Mutations in a minibinder against a retrotransposon gag domain-containing protein

The target was the retrotransposon gag domain-containing protein of Buddleja alternifolia.

Target sequence: MQNFEFHFASKRKYAKSITHLFGIRQKDDENLRSFVDHFNDEALDVQGLTNEIKINLMINVLKMGPFANALIRGRPFDMEKLMVVAQKYIYVEEINELKREGRRVQKQLKDKAPETNQS

Starting binder: SDLFKELEEVLKEVEKIKVDDPEARKFVKDQVKEYREEMKKIKESEMSPEEIKKELKKLILRARYLQEIAEMV

Here is the predicted structure of the unmutated complex.
């Protein structure tokens, strides 16, 4: 039922203050993988917060988007389920970025190759 | 219409919660300010009534999650 807290273990691994999570926000130009990995790493070190509160924190500091909307509408019960949902949206975001990079590179090749004769 | 009143009530409730830790208190205060700014943007938006309702419901849920944070820290 209880973890190691009542055997003086609650203080043994002096976890980071719960306030460390409050300083983590998804930046305007930060991709989802970077944010989720950073948040999860910091949340692992924090003691004294339930998974529910950690998830509420993530929801509050995410940029609005498909992942945030999914969490708002169907908040996961624990961090494992949260990460399953996160990986789905991270994957979609990365695929979309690869498509955008591919279009950007192909456009640059077309512009440079055919545009060399514009001069 | 009633969703704007509901959101305002939740934000007022969050503002009343005592948060002992100074950094947590600042976080809650900053989030309430942000959500009030988002509410204002929704009021000024060109979104349809249906879209406004969806956005307000999401913002209300975010505010209630913030309330839970403030109550637990």

All structures and changes in binding were computed, not measured.

1. A quick pass on E23N/F27Y/R62V predicted a large loss of binding. In the starting binder, Glu23 on helix 2 hydrogen-bonded to target Thr19, Phe27 lay against target Phe22, Leu57 and Val61, and Arg62 on helix 3 rested on target Met64 and Ile72. The design could not be placed reliably, and no single mutation could be blamed.

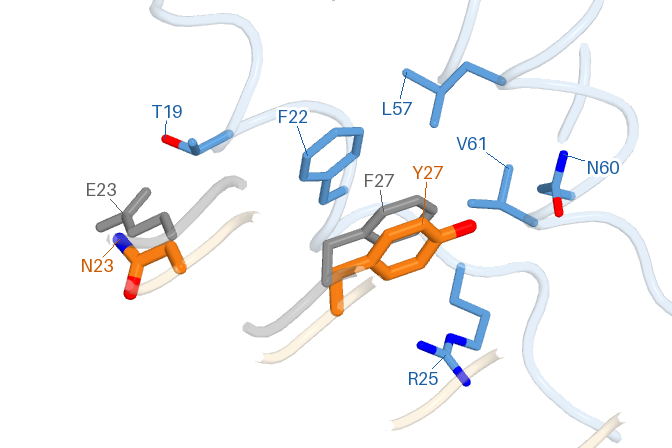
F27Y and E23N near target Thr19, Phe22, Leu57 and Val61, with old side chains gray, new ones orange and target residues blue. The close-ups each come from a single predicted structure, whose polar contacts are dashed; the discussion ignores those that don't recur across predictions.

2. With K58Q, the target was expected to be held more weakly. Lys58 on binder helix 3 had hydrogen-bonded to target Asn69 and leaned on Ile72. Glutamine kept the bond but lost Ile72, suggesting that lysine's long aliphatic stem mattered. Binder Tyr65 also lost its backbone bond to target Asn56, and binder Ile69 its contact with target Phe22.

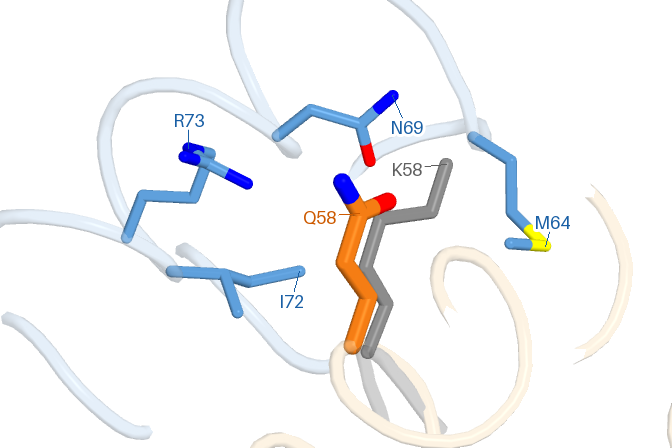
K58Q beside target Asn69, Ile72 and Arg73.

3. The model suggested that Y35S left affinity far lower than before. Tyr35 on binder helix 2 had hydrogen-bonded to target Asn60, and without it no trustworthy complex emerged. Serine also carries a hydroxyl, but probably could not reach as far or fill the space left by the ring.

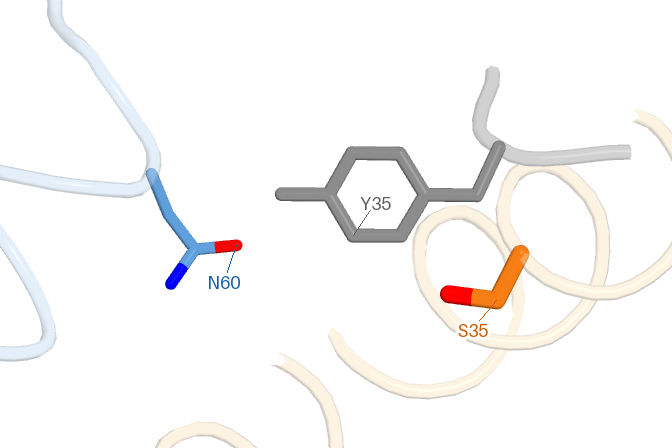
Y35S beside target Asn60.

4. A24Y/I69F/M72V appeared, in the prediction, to hurt binding badly. Binder Ala24 had touched target Phe22, binder Ile69 had nestled among target Phe22, Asn56 and Leu57, and binder Met72 had covered target Ile53. The new arrangement was uncertain. Added rings may have crowded the area around Phe22, or valine may have fallen short of Ile53.

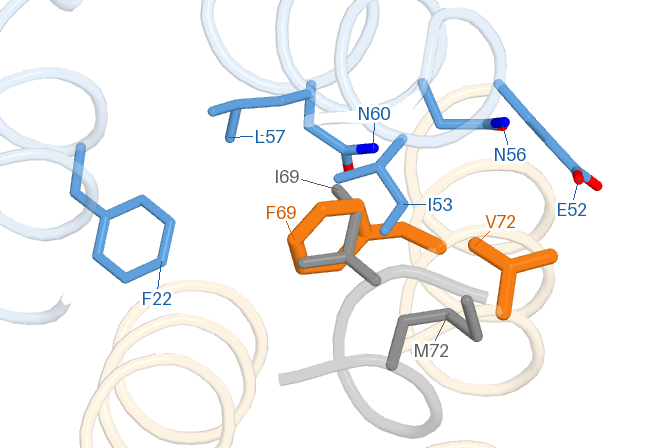
I69F and M72V near target Phe22, Ile53, Asn56 and Leu57.

5. Adopting D21N/E23Q/Y65F was predicted to loosen the hold on the target. Binder loop residue 21 only grazed the target either way, while Gln23 still touched target Thr19 but no longer hydrogen-bonded to it. On binder helix 3, Phe65 kept tyrosine's packing against target Asn56, Ile59 and Arg75, yet lost the hydrogen bonds to Asn56 and the Ile72 backbone. The missing polar contacts plausibly accounted for the decline.

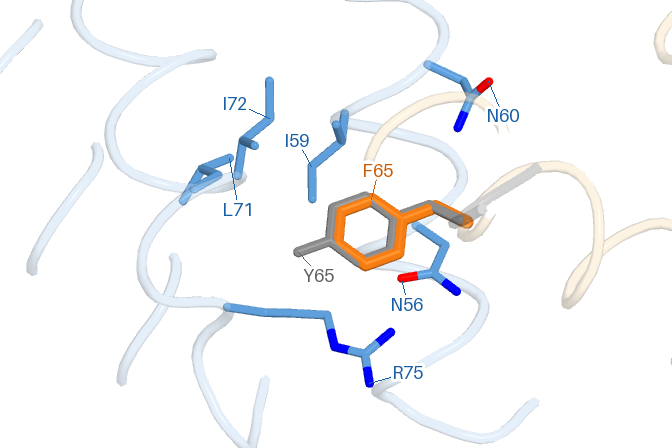
Y65F among target Asn56, Ile59, Ile72 and Arg75.

6. Modelled affinity after Q31T/E68Q/V73D was much lower than before. Binder Gln31 had hydrogen-bonded to target Arg25 and the Asn60 backbone, binder Glu68 had paired with target Arg75 and bonded to Asn56, and the binder's terminal Val73 had touched target Ile18. No dependable binding mode remained. Neutralizing a salt bridge and putting a charge beside isoleucine were both possible causes.

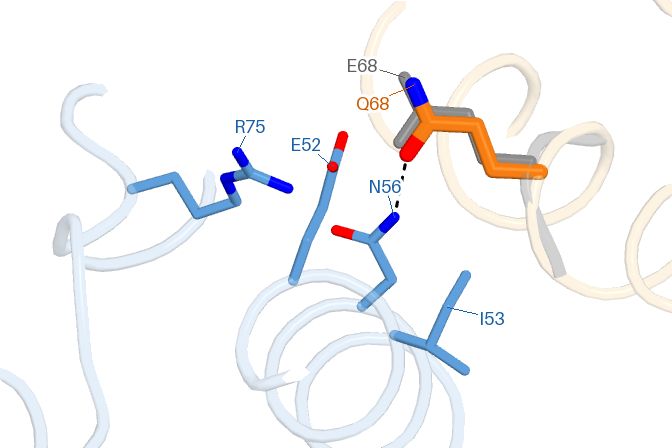
E68Q near target Glu52, Asn56 and Arg75.

7. A first look at E23V/L61Y/Y65W predicted severe harm to binding. Valine could not reproduce the side-chain bond from binder Glu23 to target Thr19, and binder Leu61 and Tyr65, both in contact with target Ile72, became bulkier. Crowding there was conceivable, but the complex was too uncertain to show it.

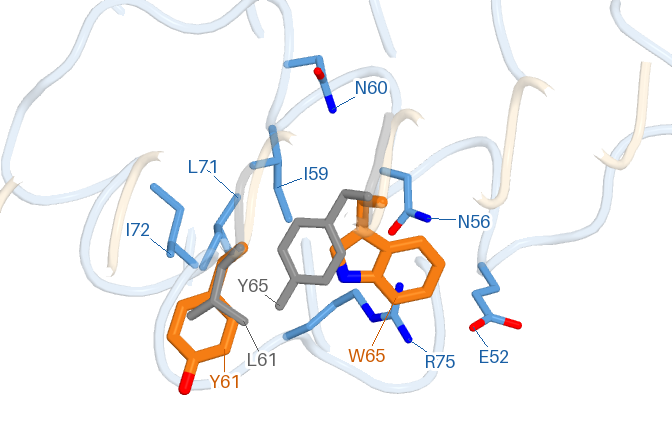
Y65W and L61Y laid onto the parent's pose, near target Asn56, Ile59, Ile72 and Arg75.

8. With E23D/Y65G/I69V, the target was expected to be held far more weakly. Each mutation shortened a binder side chain at the interface: position 23 opposite target Thr19, 65 over target Ile59 and Arg75, and 69 against target Phe22 and Leu57. The model found no convincing fit, perhaps because packing was lost and glycine tends to destabilize helices.

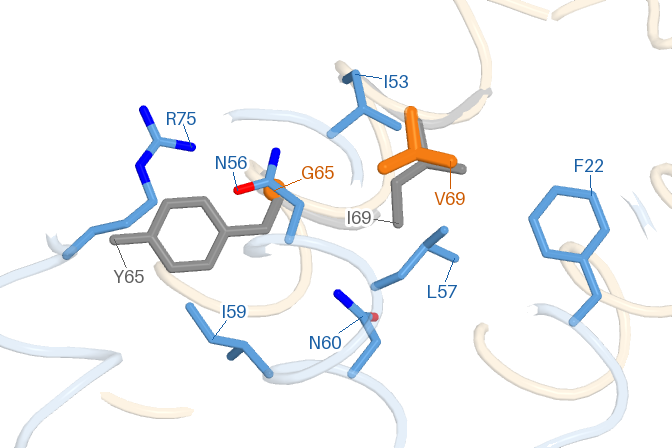
I69V and Y65G laid onto the parent's pose, near target Phe22, Leu57, Ile59 and Arg75.

9. The model suggested that E23L left affinity far below that of the parent sequence, still the starting binder. Leucine could not hydrogen-bond to target Thr19 as Glu23 had, and the binder's placement became unreliable. This isolated mutation implied that glutamate suited the site, although design 5 had kept a defined pose without that bond.

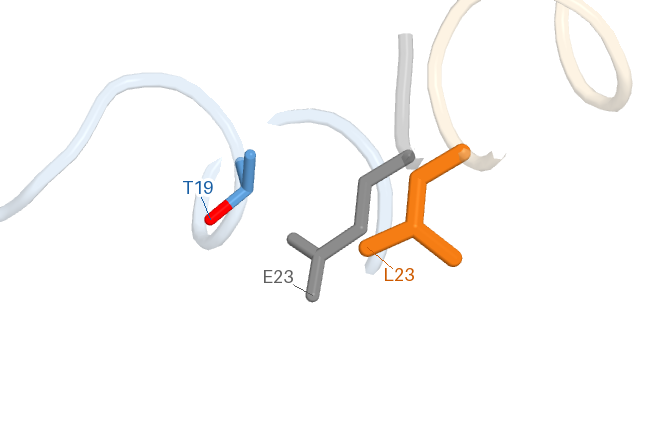
E23L beside target Thr19.

10. Y65H seemed to hurt predicted binding greatly, leaving no credible pose. Histidine retained a ring and could form hydrogen bonds, but is smaller and more polar than tyrosine. It probably could not both cover target Ile59 and reach the backbone of target Ile72, as binder Tyr65 had.

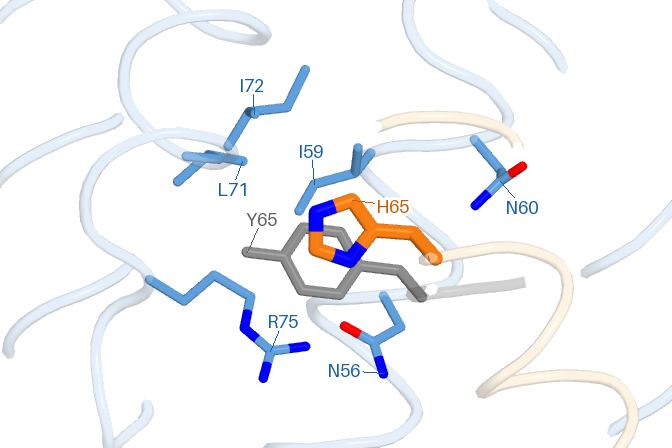
Y65H among target Asn56, Ile59, Ile72 and Arg75.

11. If E23S/F27N/E34Q were adopted, the computed hold on the target would weaken. Along binder helix 2, the mutations shortened the partner of target Thr19, removed the ring from target Phe22, Leu57 and Val61, and neutralized the salt bridge between binder Glu34 and target Arg25. Asparagine seemed a poor match for that hydrophobic patch, but the new contacts could not be established.

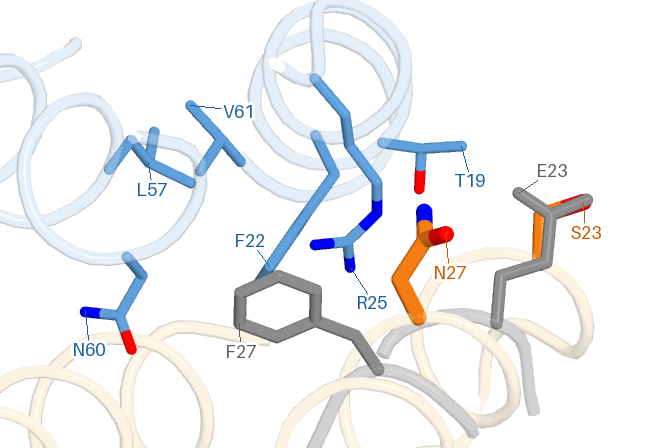
F27N and E23S near target Thr19, Phe22, Leu57 and Val61.

12. E23Y/K58E/E68R left modelled affinity lower than before. Binder Glu58 formed a salt bridge with target Arg73 but gave up the Asn69 hydrogen bond and Ile72 packing. Binder Arg68 paired with target Glu52 at the expense of Asn56 and Arg75, and binder Tyr23 only brushed target Thr19 and Phe22. The new charge pairs, and added contacts with target Ile59, Met64 and Ile72 elsewhere, apparently did not repay the losses.

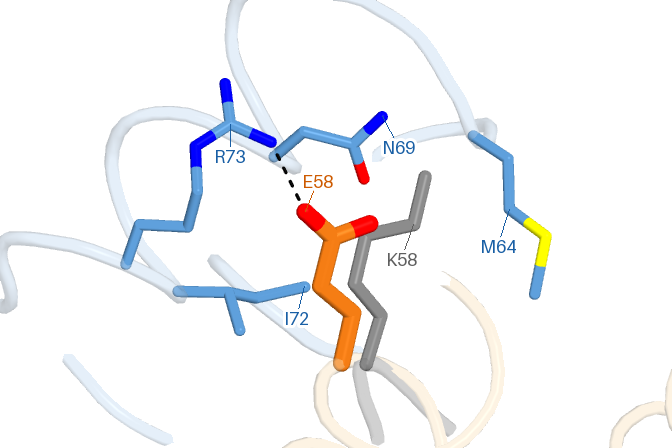
K58E near target Asn69, Ile72 and Arg73.

13. A quick pass on A24V/K54E/V73L predicted improved binding. On binder helix 3, Lys54 had made no lasting target contact, whereas Glu54 formed a salt bridge with target Arg73. Binder Val24 kept alanine's contact with target Phe22, binder Leu73 shifted from target Ile18 to Phe22 and Leu49, and binder Ile69 gained target Ile53. Binder Lys58, however, now sat near the like-charged Arg73. The new ion pair and fuller packing may both have helped, and this design became the parent sequence.

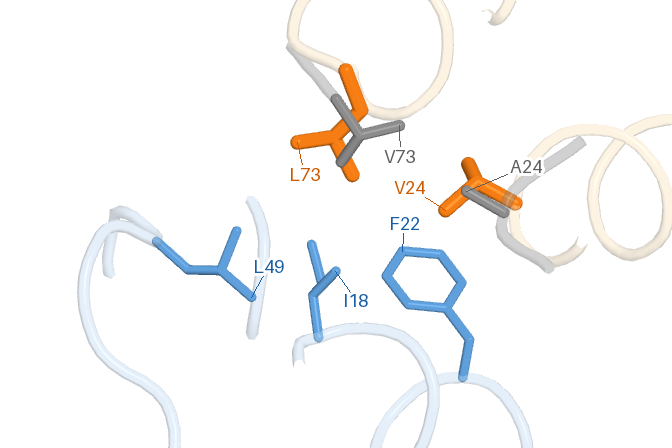
V73L and A24V near target Ile18, Phe22 and Leu49.

14. With F27Y/Y65D/E68D, the target was expected to be held much more weakly. Binder position 27 gained a hydroxyl beside hydrophobic target Phe22, Leu57 and Val61. Binder position 65 lost the ring that had covered target Ile59 and Ile72, and the shorter acid at 68 may have missed target Arg75. With no secure pose, these effects could not be separated.

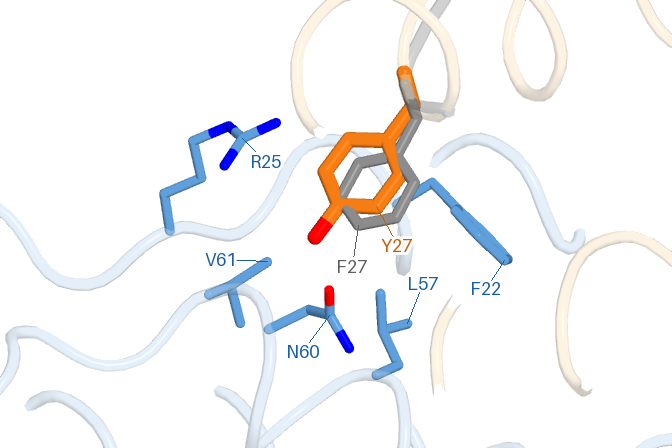
F27Y laid onto the parent's pose, near target Phe22, Arg25, Leu57 and Val61.

15. The model suggested that E54K/E68T/I69E left affinity far lower than before, and it could not settle on a complex. The binder lost the acids that had paired with target Arg73 and Arg75. Glu69 also brought a charge to the site facing target Phe22, Ile53 and Leu57, where shedding its water would likely be costly.

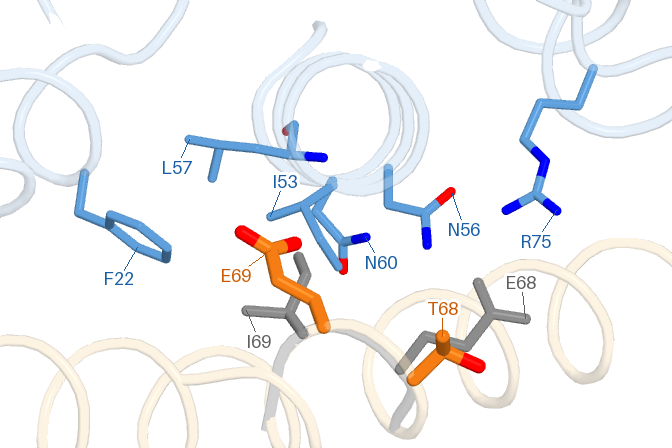
I69E and E68T laid onto the parent's pose, near target Phe22, Ile53, Leu57 and Arg75.

16. Q31N/K58L/I69L appeared, in the prediction, to help binding. Binder Leu58 lost lysine's hydrogen bond but lay against target Asn69, Ile72 and Arg73 without repelling the arginine. Binder Leu69 kept target Ile53, Asn56 and Leu57 while leaving Phe22, and binder Asn31 only skimmed target Arg25 and Asn60. Binder Glu38 and Met72 picked up target Met64 and Glu52, respectively, though binder Tyr65 lost its backbone bond to target Asn56. Nonpolar packing at 58 was a plausible, untested source of the gain, and all three mutations entered the parent sequence.

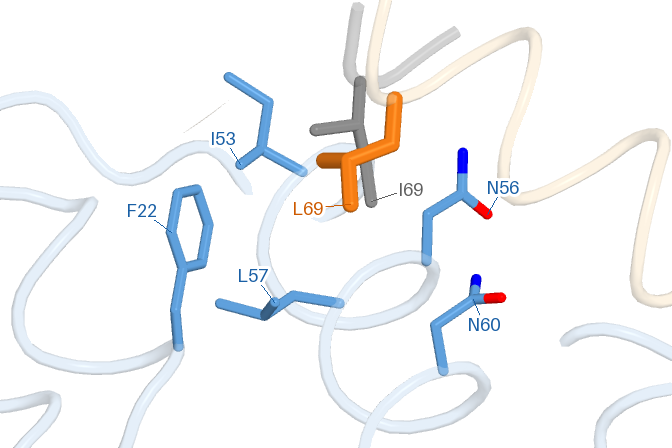
I69L among target Phe22, Ile53, Asn56 and Leu57.

17. Adopting V14T/L69I/M72Q was predicted to weaken the hold on the target. Position 14 on binder helix 1 had no steady target contact with either residue. The restored binder Ile69 lost target Ile53, and binder Gln72 kept Ile53 but lost target Glu52. Thinner packing there may have been responsible, though an effect of Thr14 on the fold remained possible.

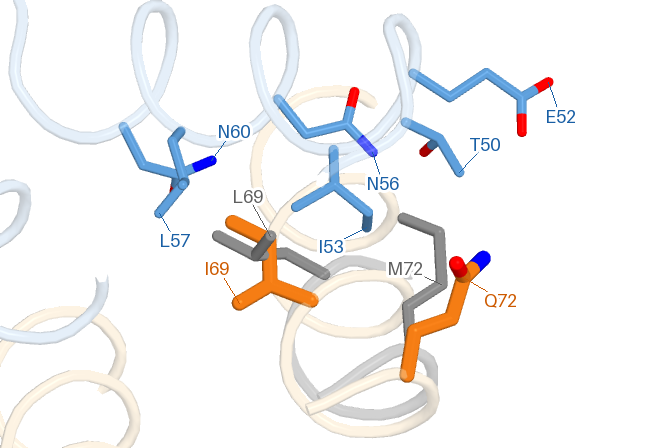
L69I and M72Q near target Glu52, Ile53, Asn56 and Leu57.

18. The model suggested that E34L left affinity higher than before. Glu34 on binder helix 2 had formed a salt bridge with target Arg25, which leucine scarcely touched, so the contacts did not explain the gain. The bridge may have been worth little, as exposed ion pairs often are. Leu34 was carried into the parent sequence.

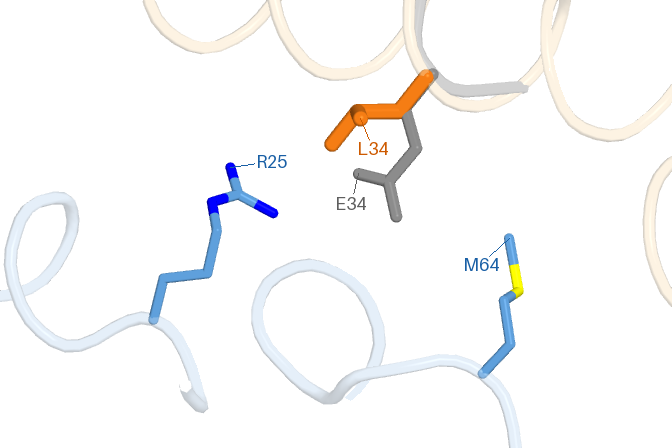
E34L near target Arg25 and Met64.

19. A quick pass on Y65E predicted a steep loss of binding. Binder Glu65 hydrogen-bonded to target Asn56, formed a salt bridge with Arg75 and still touched Ile59, but lost tyrosine's packing and backbone bond with target Ile72. Binder Leu58 also left target Ile72 and binder Leu69 left target Ile53, while binder Phe27 gained target Asn60. The new polar contacts apparently could not replace the ring and the packing around it.

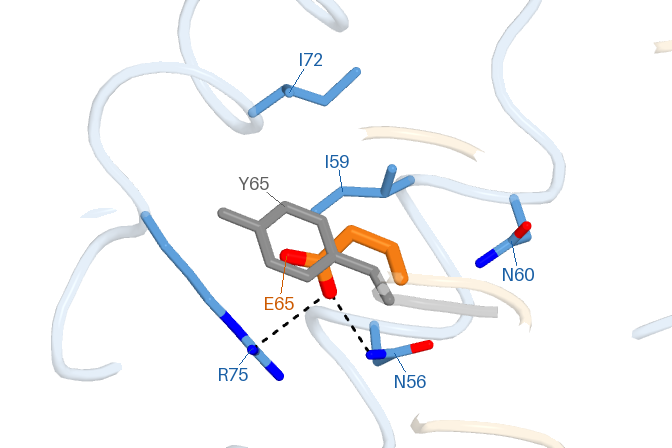
Y65E among target Asn56, Ile59, Ile72 and Arg75.

The best was design 18, carrying A24V/Q31N/E34L/K54E/K58L/I69L/V73L. It was predicted to bind far better than the starting binder, with a confidently modelled interface.

Final binder: SDLFKELEEVLKEVEKIKVDDPEVRKFVKDNVKLYREEMKKIKESEMSPEEIKEELKLLILRARYLQELAEML

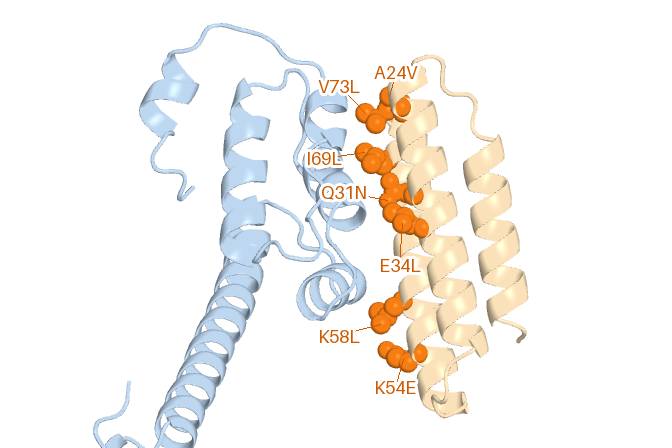
The final complex, with the target pale blue, the binder pale orange and side chains that differ from the start shown as orange spheres.

The predictions favored a nonpolar face on binder helices 2 and 3 and the terminal residue. Val24, Phe27, Leu69, Met72 and Leu73 covered target Ile18, Phe22, Ile53, Leu57 and Val61, while Leu58, Leu61, Arg62 and Tyr65 gathered around target Ile72. Polar anchors came from binder Glu23 to target Thr19, Tyr35 to target Asn60, Arg62 and Tyr65 to the target backbone, and acids at 54 and 68 to target Arg73 and Arg75. Binder Asn31 bonded to target Arg25 in the final model, with leucine preferred to glutamate at 34.

Single mutations gave the firmest support for keeping binder Glu23, Tyr35 and Tyr65; most other preferences rested on combined changes. The predictions argued against shrinking those anchors, against glutamine at 58, and, less directly, against adding charges or extra rings to the nonpolar face. They also disfavored trading packing on target Ile72 for a new salt bridge.